# Designing a minibinder against a Petsuvirus phosphoglycolate phosphatase-like protein

The target is a phosphoglycolate phosphatase-like protein from an unclassified Petsuvirus.

Target sequence: MVPKLILAFDMDDTLVDTYGFIYAFMLQFYTDRGMETELNYIMEMHKKGHSSLSWRKDESDDVFYQIIKKHTYMVDAKPTMLLSSDFISLCERLMEQYKDDIKFVICTHRGFTKYGKPLTEEWLEDNKVDHIFKTVHALDRKEHANKVAFLKEQYPGSEIRLVDDNPMHDGETVHPYMPELVIYDKITALPGYSKQRKWTGNIPFLNMCYQILKDK

Starting binder sequence: MPRIYEIEYDAKTARALFRYAGKDPEGREWFLEFFRREGVNTWEEAEEFFRTASDEEVGRAYYNAP

Co-folded model of the target and the binder:
């Protein structure tokens, strides 16, 4: 049976507060070592509201590069406000009501490393949502840059909705409207997604699901 | 000195990687690279360290916290 609706969720900066983890880590690291120039630089970038993870300057490569290379955030980072107890309950009720007509999946570019999938599964289990997100698509961006295209290929005939903060990996260029996208802008607000549907809360999300499922 | 943005040393990523990277020699070599300055230089030393260390000790060693 093909699900009528695939509800796909990104990990980093959508379910997982990765930006918050990395910023806090870098603040702590530079503070502990008296690295005032680097500390002031990242605080200024944060204050100016640069796009999420905009501290990707070469001069910060020691710490930022270590965080990425070690995958430090992948299990230890905390959930965002999206993953509230109310949201979890809503997902459980949708799954009970619609059964095989809906499917919740993870769709993440954490597949840049072969540990991306198992670390994501650990995070989901640790945060007690592995019963909701039973399927993890950890994609390598080099092979599957376009998540919506991947999801359409993976789930032919299903309606696709992807909740994601930066699905195009370009927050600067204004992207044309895509009906599959629900942009989560509560960690960073990227100007490239100004034309997209936004995540505005549990009730609008629920109404979107009902509309799709009832139109069948 | 008080910390404004303190990271908890939960060690969850490090313990998960010890299990997954430990499954083959390439993964072991990759994971040990992060412990070289912490005095854990062989996989046997890593096995003993992860068996006996607290989550705080693992986190400090893995994340290079001061």
């Amino acid at each position: 049976m093909v699900p009528k609706l695939i509800l796909a969720f990104d990990m980093d900066d959508t379910l997982v507060d990765t930006y918050g983890f990395i910023y806090a880590f870098m603040l702590q690291f530079y503070t502990d070592r008296g690295m005032e120039t680097e500390l002031n630089y990242i605080m200024e970038m944060h204050k100016k509201g640069h796009s999420s993870l905009s501290w990707r300057k070469d001069e910060s490569d020691d710490v930022f590069y270590q965080i990425i290379k070690k995958h430090t955030y992948m299990v230890d980072a905390k959930p965002t406000m999206l993953l509230s107890s109310d949201f979890i309950s809503l997902c459980e009720r949708l799954m009970e009501q619609y059964k095989d007509d809906i499917k919740f999946v993870i769709c993440t570019h954490r597949g840049f490393t072969k540990y991306g999938k198992p670390l994501t599964e650990e995070w989901l289990e640790d945060n007690k949502v592995d019963h909701i997100f039973k399927t993890v698509h950890a994609l390598d961006r080099k092979e599957h840059a376009n998540k919506v295209a991947f999801l359409k290929e993976q789930y032919p005939g299903s309606e696709i909705r992807l909740v994601d903060d930066n699905p195009m990996h370009d927050g600067e260029t204004v992207h044309p409207y895509m009906p599959e996208l629900v942009i989560y802008d509560k960690i960073t607000a990227l100007p490239g997604y100004s034309k997209q549907r936004k995540w505005t809360g549990n009730i609008p999300f629920l109404n979107m699901c009902y509309q799709i499922l009832k139109d069948k | 000195m008080p910390r404004i943005y303190e990271i908890e040393y939960d060690a969850k990523t490090a313990r998960a990687l010890f299990r997954y990277a430990g499954k083959d020699p390439e993964g072991r070599e990759w994971f040990l690279e992060f412990f070289r300055r912490e005095g854990v230089n062989t996989w046997e030393e890593a096995e003993e360290f992860f068996r006996t260390a607290s989550d705080e000790e693992v986190g400090r060693a893995y994340y290079n916290a001061p």

All structures and binding outcomes described here are computed predictions, and none comes from a laboratory measurement.

## The first helix and the loop that follows it

The first trial makes the change E8D, which leaves the binder about as likely to bind, by the model. In the binder's first helix, E8 forms a salt bridge with target K78, which the shorter aspartate hardly reaches. That bridge appears to contribute little. The starting design remains the template, the best design so far and the basis for the next trial.

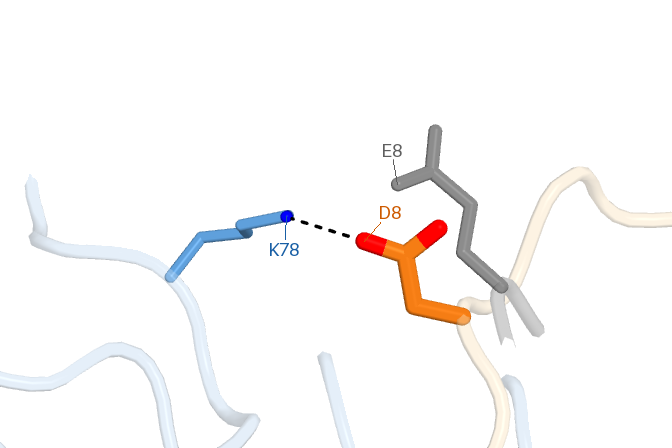
E8D beside target K78, with the old side chain in gray, the new one in orange and the target in blue. In every panel, a dashed line is a polar contact in that particular model; the discussion ignores those that don't recur across predictions.

Y9N and A16L together give a design that is superior by the score, and it becomes the template. Binder Y9 has no stable partner, whereas N9 rests against target D76. Binder A16 meets only target E122, but leucine also reaches V75 and L119. Covering these nonpolar side chains plausibly outweighs the backbone hydrogen bonds lost at binder K12 and T13, although neither change is tested alone.

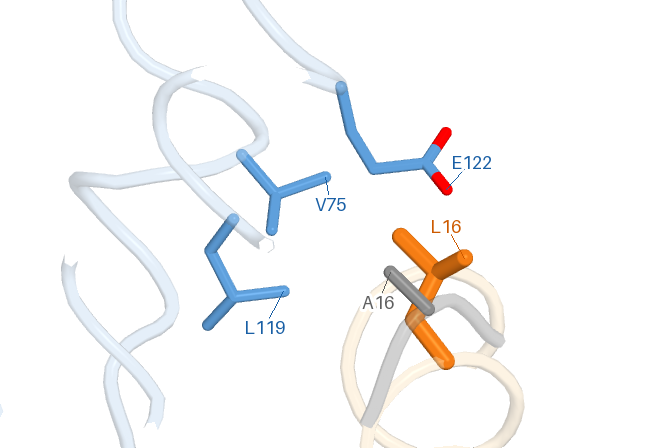
A16L with target V75, L119 and E122.

With A21S and D24M, the model finds binding far less likely. Binder A21 lies against target Y115, and serine replaces that packing with a hydrogen bond. In the following loop, methionine trades the salt bridge between binder D24 and target K114 for packing against K114 and Y115. Either the polar group beside the ring or the missing charge pair could be responsible.

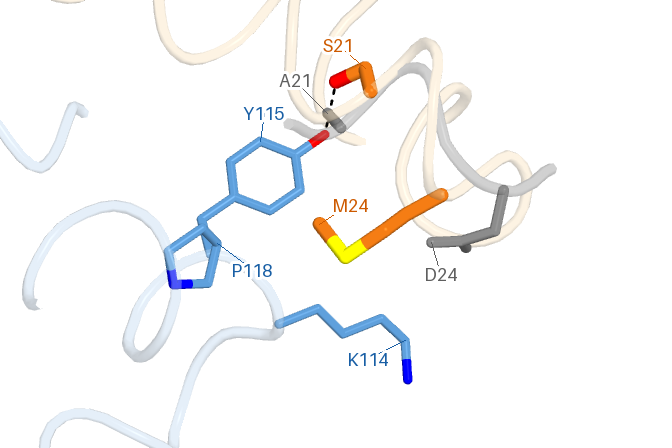
A21S and D24M near target K114, Y115 and P118, with the old binder superimposed on the new pose.

## The tyrosines of the fourth helix

The pair D10N and Y62L is level with the template by the score, so it is not kept. Asparagine removes a negative charge close to target D76. Leucine at binder position 62 retains packing and a backbone hydrogen bond with target K70, but loses the tyrosine's bond to the K70 backbone and its contact with target T72. The effects may each be small, or they may cancel.

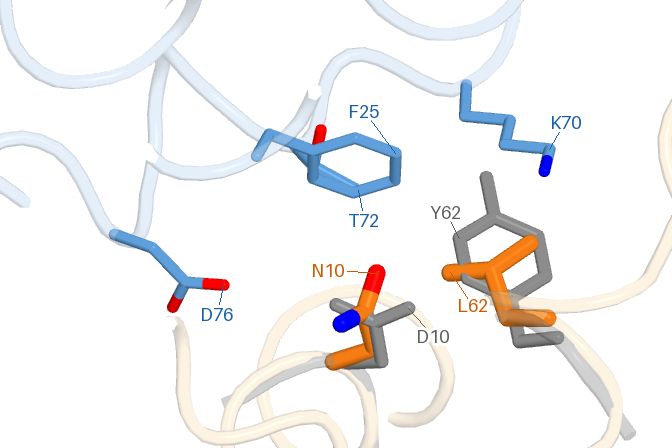
Y62L and D10N among target F25, K70, T72 and D76.

Y63F makes no appreciable difference to the modelled likelihood of binding, and the template stands. Without its hydroxyl, the binder's ring loses hydrogen bonds to target D32 and the F29 backbone, but sits against target F25, Q28 and F29. Aromatic packing seems sufficient here.

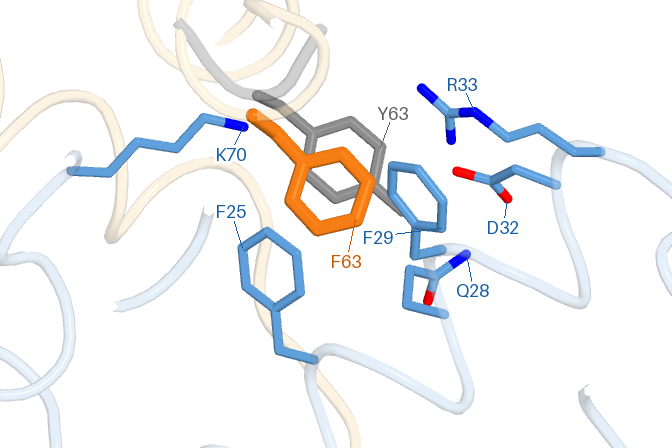
Y63F with target F25, Q28, F29, D32, R33 and K70.

## The N-terminal loop

Y5L is neither superior nor inferior by the score and is set aside. The binder's tyrosine contacts target F21, F25 and Q28, while leucine contacts F21, A24 and F25. This largely hydrophobic patch apparently accepts an aliphatic side chain as readily as a ring.

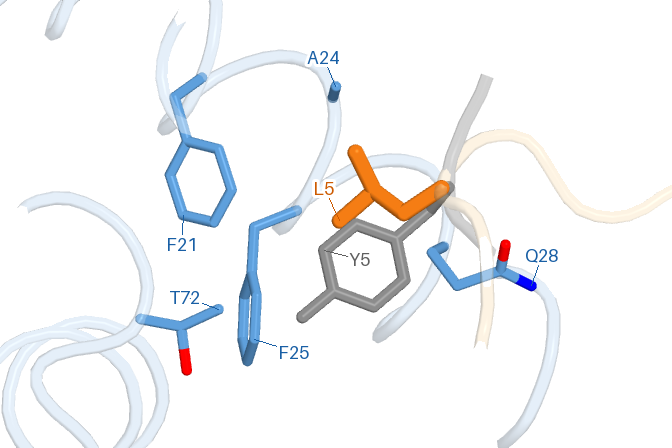
Y5L among target F21, A24, F25, Q28 and T72.

The neighboring change I4Y makes the design more likely to bind, by the model, and joins Y9N and A16L in the template. Isoleucine touches target A24, whereas tyrosine lies against target L27 and Q28 and gains a backbone hydrogen bond to Q28. The broader side chain may help seat the loop along this target helix. Binder N9 meanwhile loses its contact with target D76, suggesting that this contact is dispensable.

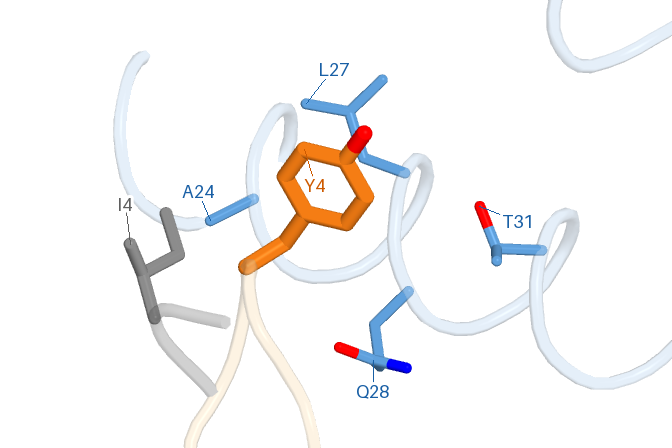
I4Y alongside target A24, L27, Q28 and T31.

## The surface around target K70 and the binder's chain ends

Combining K12N with T13H yields a design far inferior by the score. Binder K12 leans on target V75 and forms a salt bridge with D126, while asparagine holds no lasting contact. Histidine keeps the threonine's packing against target H71, T72 and V75 and adds hydrogen bonds to the target backbone. The lost charge pair or the bulkier ring may outweigh those additions.

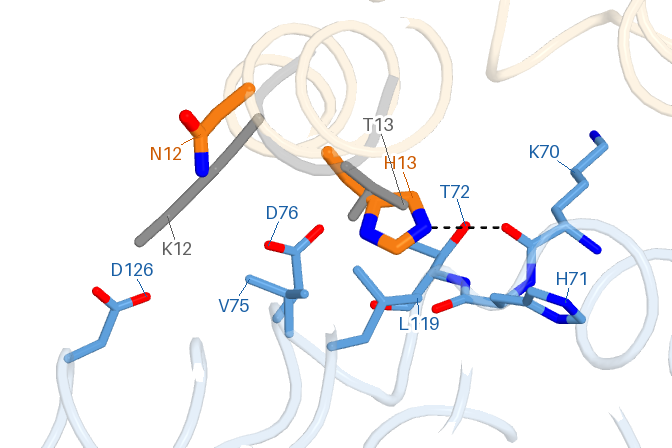
K12N and T13H with target residues including K70, H71, T72, V75 and D126.

A65E alone makes binding far less likely, by the model. This position near the binder's C terminus keeps its backbone hydrogen bond to target K70, but binder Y63 loses its own. Glutamate forms no salt bridge with the lysine and may instead disturb the local backbone, though so modest a shift does not fully explain the size of the effect.

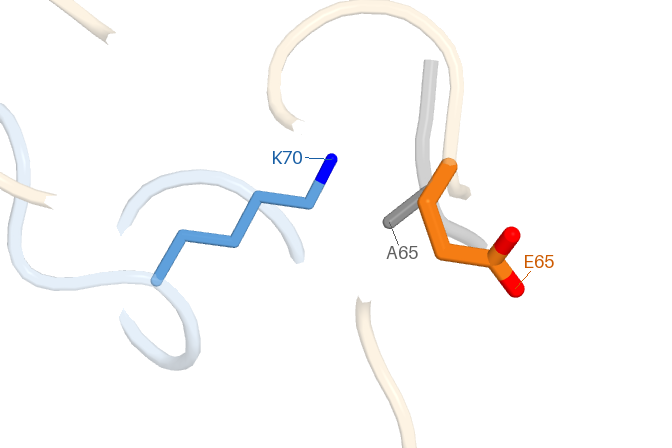
A65E next to target K70.

At the other end of the binder, P2S is on a par with the template by the score and is not adopted. Proline and serine both merely graze target Q28, consistent with a peripheral position.

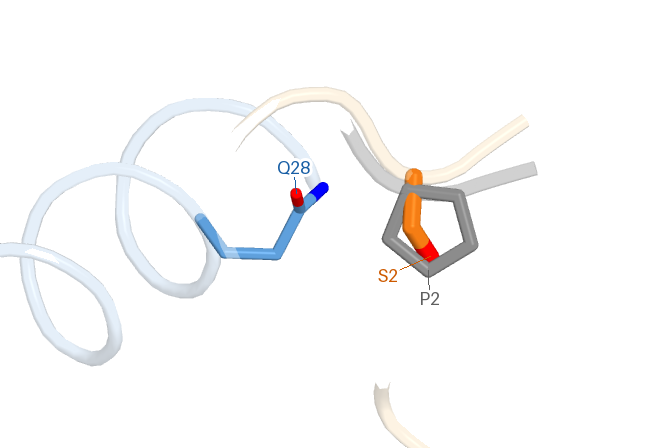
P2S near target Q28.

When P2L accompanies F34Q, the result is far inferior by the score. Leucine at binder position 2 finds no stable partner. In the second helix, binder F34 rests against target K69, which glutamine scarcely touches, and the backbone bond from binder Y63 to target K70 again disappears. The tolerance of P2S points toward F34Q as the cause, but leucine need not behave like serine.

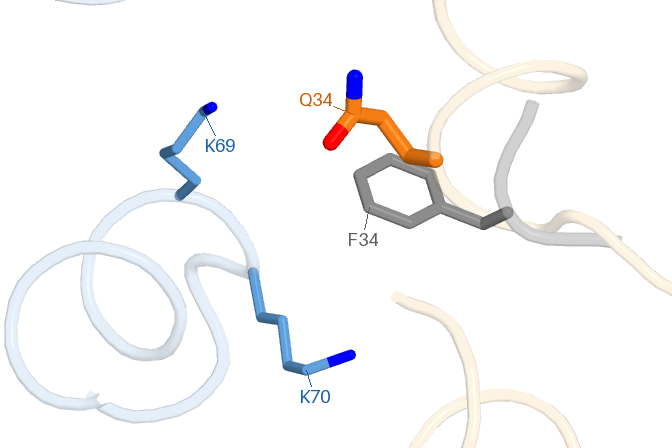
F34Q beside target K69 and K70.

The model rates T13L with G27Y as far less likely to bind. Leucine at binder position 13 exchanges target H71 for L119, while the new tyrosine lies against target K114 and Y115, which glycine only brushes. Elsewhere, binder L16 loses target L119, and binder R19 loses its salt bridge to target E122. Added bulk at either site may displace the first helix from its established contacts.

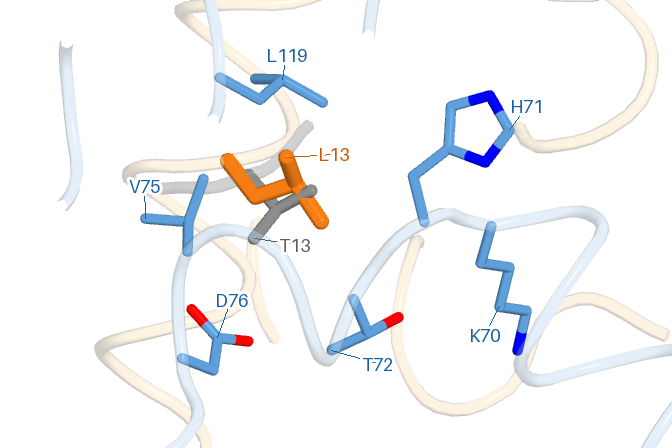
T13L among target K70, H71, T72, V75, D76 and L119.

## The junction of the N-terminal loop and first helix

Y5F paired with I7T is inferior by the score. Phenylalanine preserves the contacts of binder Y5 except that with target A24, while threonine loses the isoleucine's faint contact with target Q28 and D32. Since position 5 tolerates leucine in an earlier template, I7T is the likelier cause, although this trial does not isolate it.

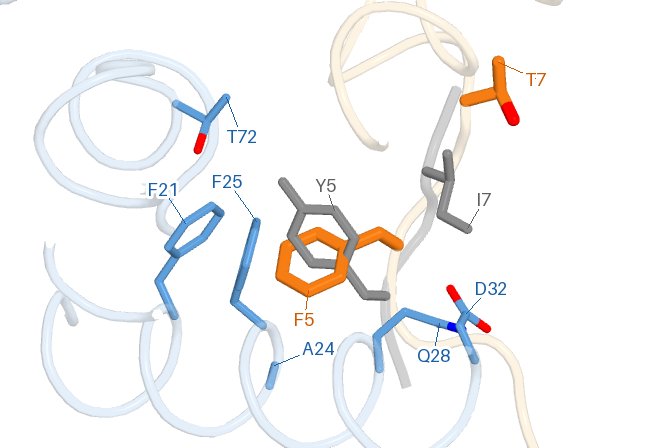
Y5F and I7T with target F21, A24, F25, Q28, D32 and T72.

On its own, I7G leaves the design less likely to bind, by the model. Glycine makes no steady contact, binder Y5 loses target A24, and binder Y62 loses target T72, though binder N9 gains a hydrogen bond to target D76. Because I7 hardly touches the target, its role may be structural. Glycine and threonine both generally favor helices less than isoleucine does, and both offer less nonpolar surface.

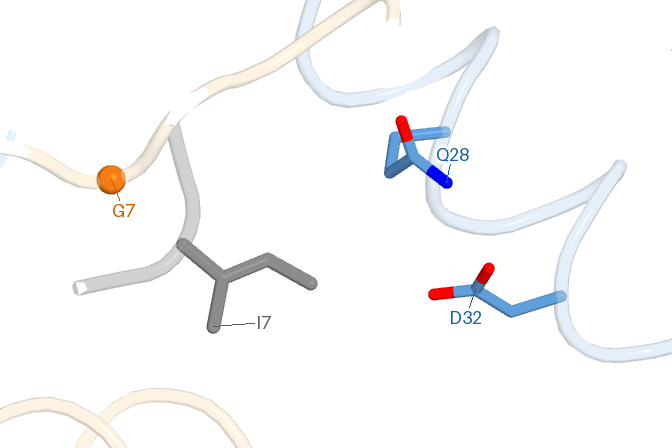
I7G near target Q28 and D32.

## The surfaces around target Y115 and R33

D24E ties with the template by the score and is not carried forward. The binder's aspartate and glutamate each form a salt bridge with target K114, so the length of the acidic side chain seems unimportant.

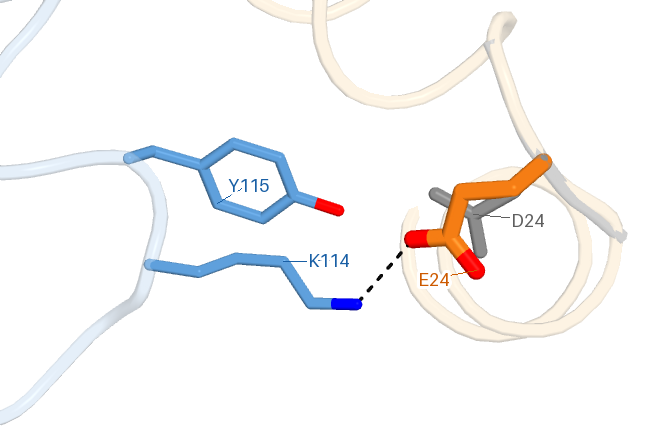
D24E beside target K114 and Y115.

Y20H and Y62Q together make binding far less likely, by the model. In the template, binder Y20 covers target Y115, P118 and L119 and hydrogen bonds to E122, while binder Y62 engages target K70 and T72. The variant cannot be placed reliably on the target, so its contacts are unknown. Smaller, more polar residues may weaken both patches. The earlier tolerance of leucine at position 62 does not show that glutamine is harmless there.

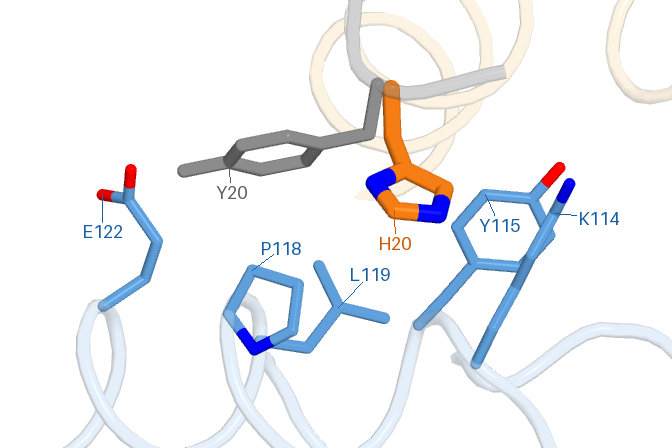
Y20H near target K114, Y115, P118, L119 and E122, with the variant superimposed on the earlier design's pose.

By the score, N64D is essentially equal to the template, which is retained. A hydrogen bond from binder N64 to target R33 becomes a salt bridge, perhaps with the added attraction offset by the cost of removing water from the charges.

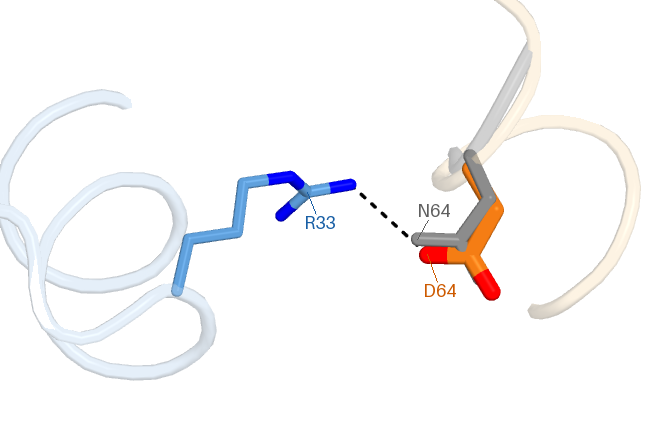
N64D next to target R33.

## What the target asks of a binder

The best design carries I4Y, Y9N and A16L. By the model, it is far more likely to bind than the starting design, and its interface is confidently predicted.

Final binder sequence: MPRYYEIENDAKTARLLFRYAGKDPEGREWFLEFFRREGVNTWEEAEEFFRTASDEEVGRAYYNAP

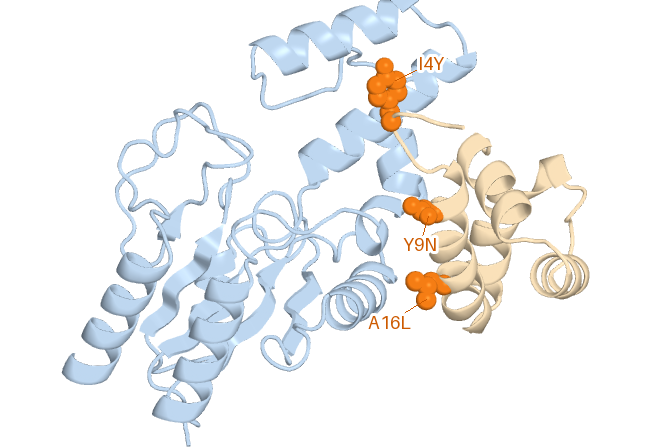
The whole final complex, with the target pale blue, the binder pale orange and the side chains changed by I4Y, Y9N and A16L as orange spheres.

The predictions favor broad packing against two target surfaces. On the helix bearing target F21, F25 and Q28, they prefer tyrosine to isoleucine at binder position 4, and accept tyrosine or leucine at 5 and tyrosine or phenylalanine at 63. Across target H71, V75, Y115 and L119, the favored design places the binder's nonpolar L16 and L17, aromatic Y20 and W30, and compact T13 and A21.

Around this packing, binder K12 and R19 pair with target D126 and E122, and either acidic residue at binder position 24 pairs with target K114. Binder F34 rests on target K69, while binder Y62, Y63 and A65 hold target K70 through backbone hydrogen bonds.

The predictions argue directly against glycine at binder position 7 and glutamate at 65. Less certainly, because the evidence comes from paired changes, they discourage enlarging positions 13 and 27, removing the charges at 12 and 24, and placing more polar residues at 20, 21, 34 and 62. New contacts are no guarantee of a better prediction when established ones are lost in exchange.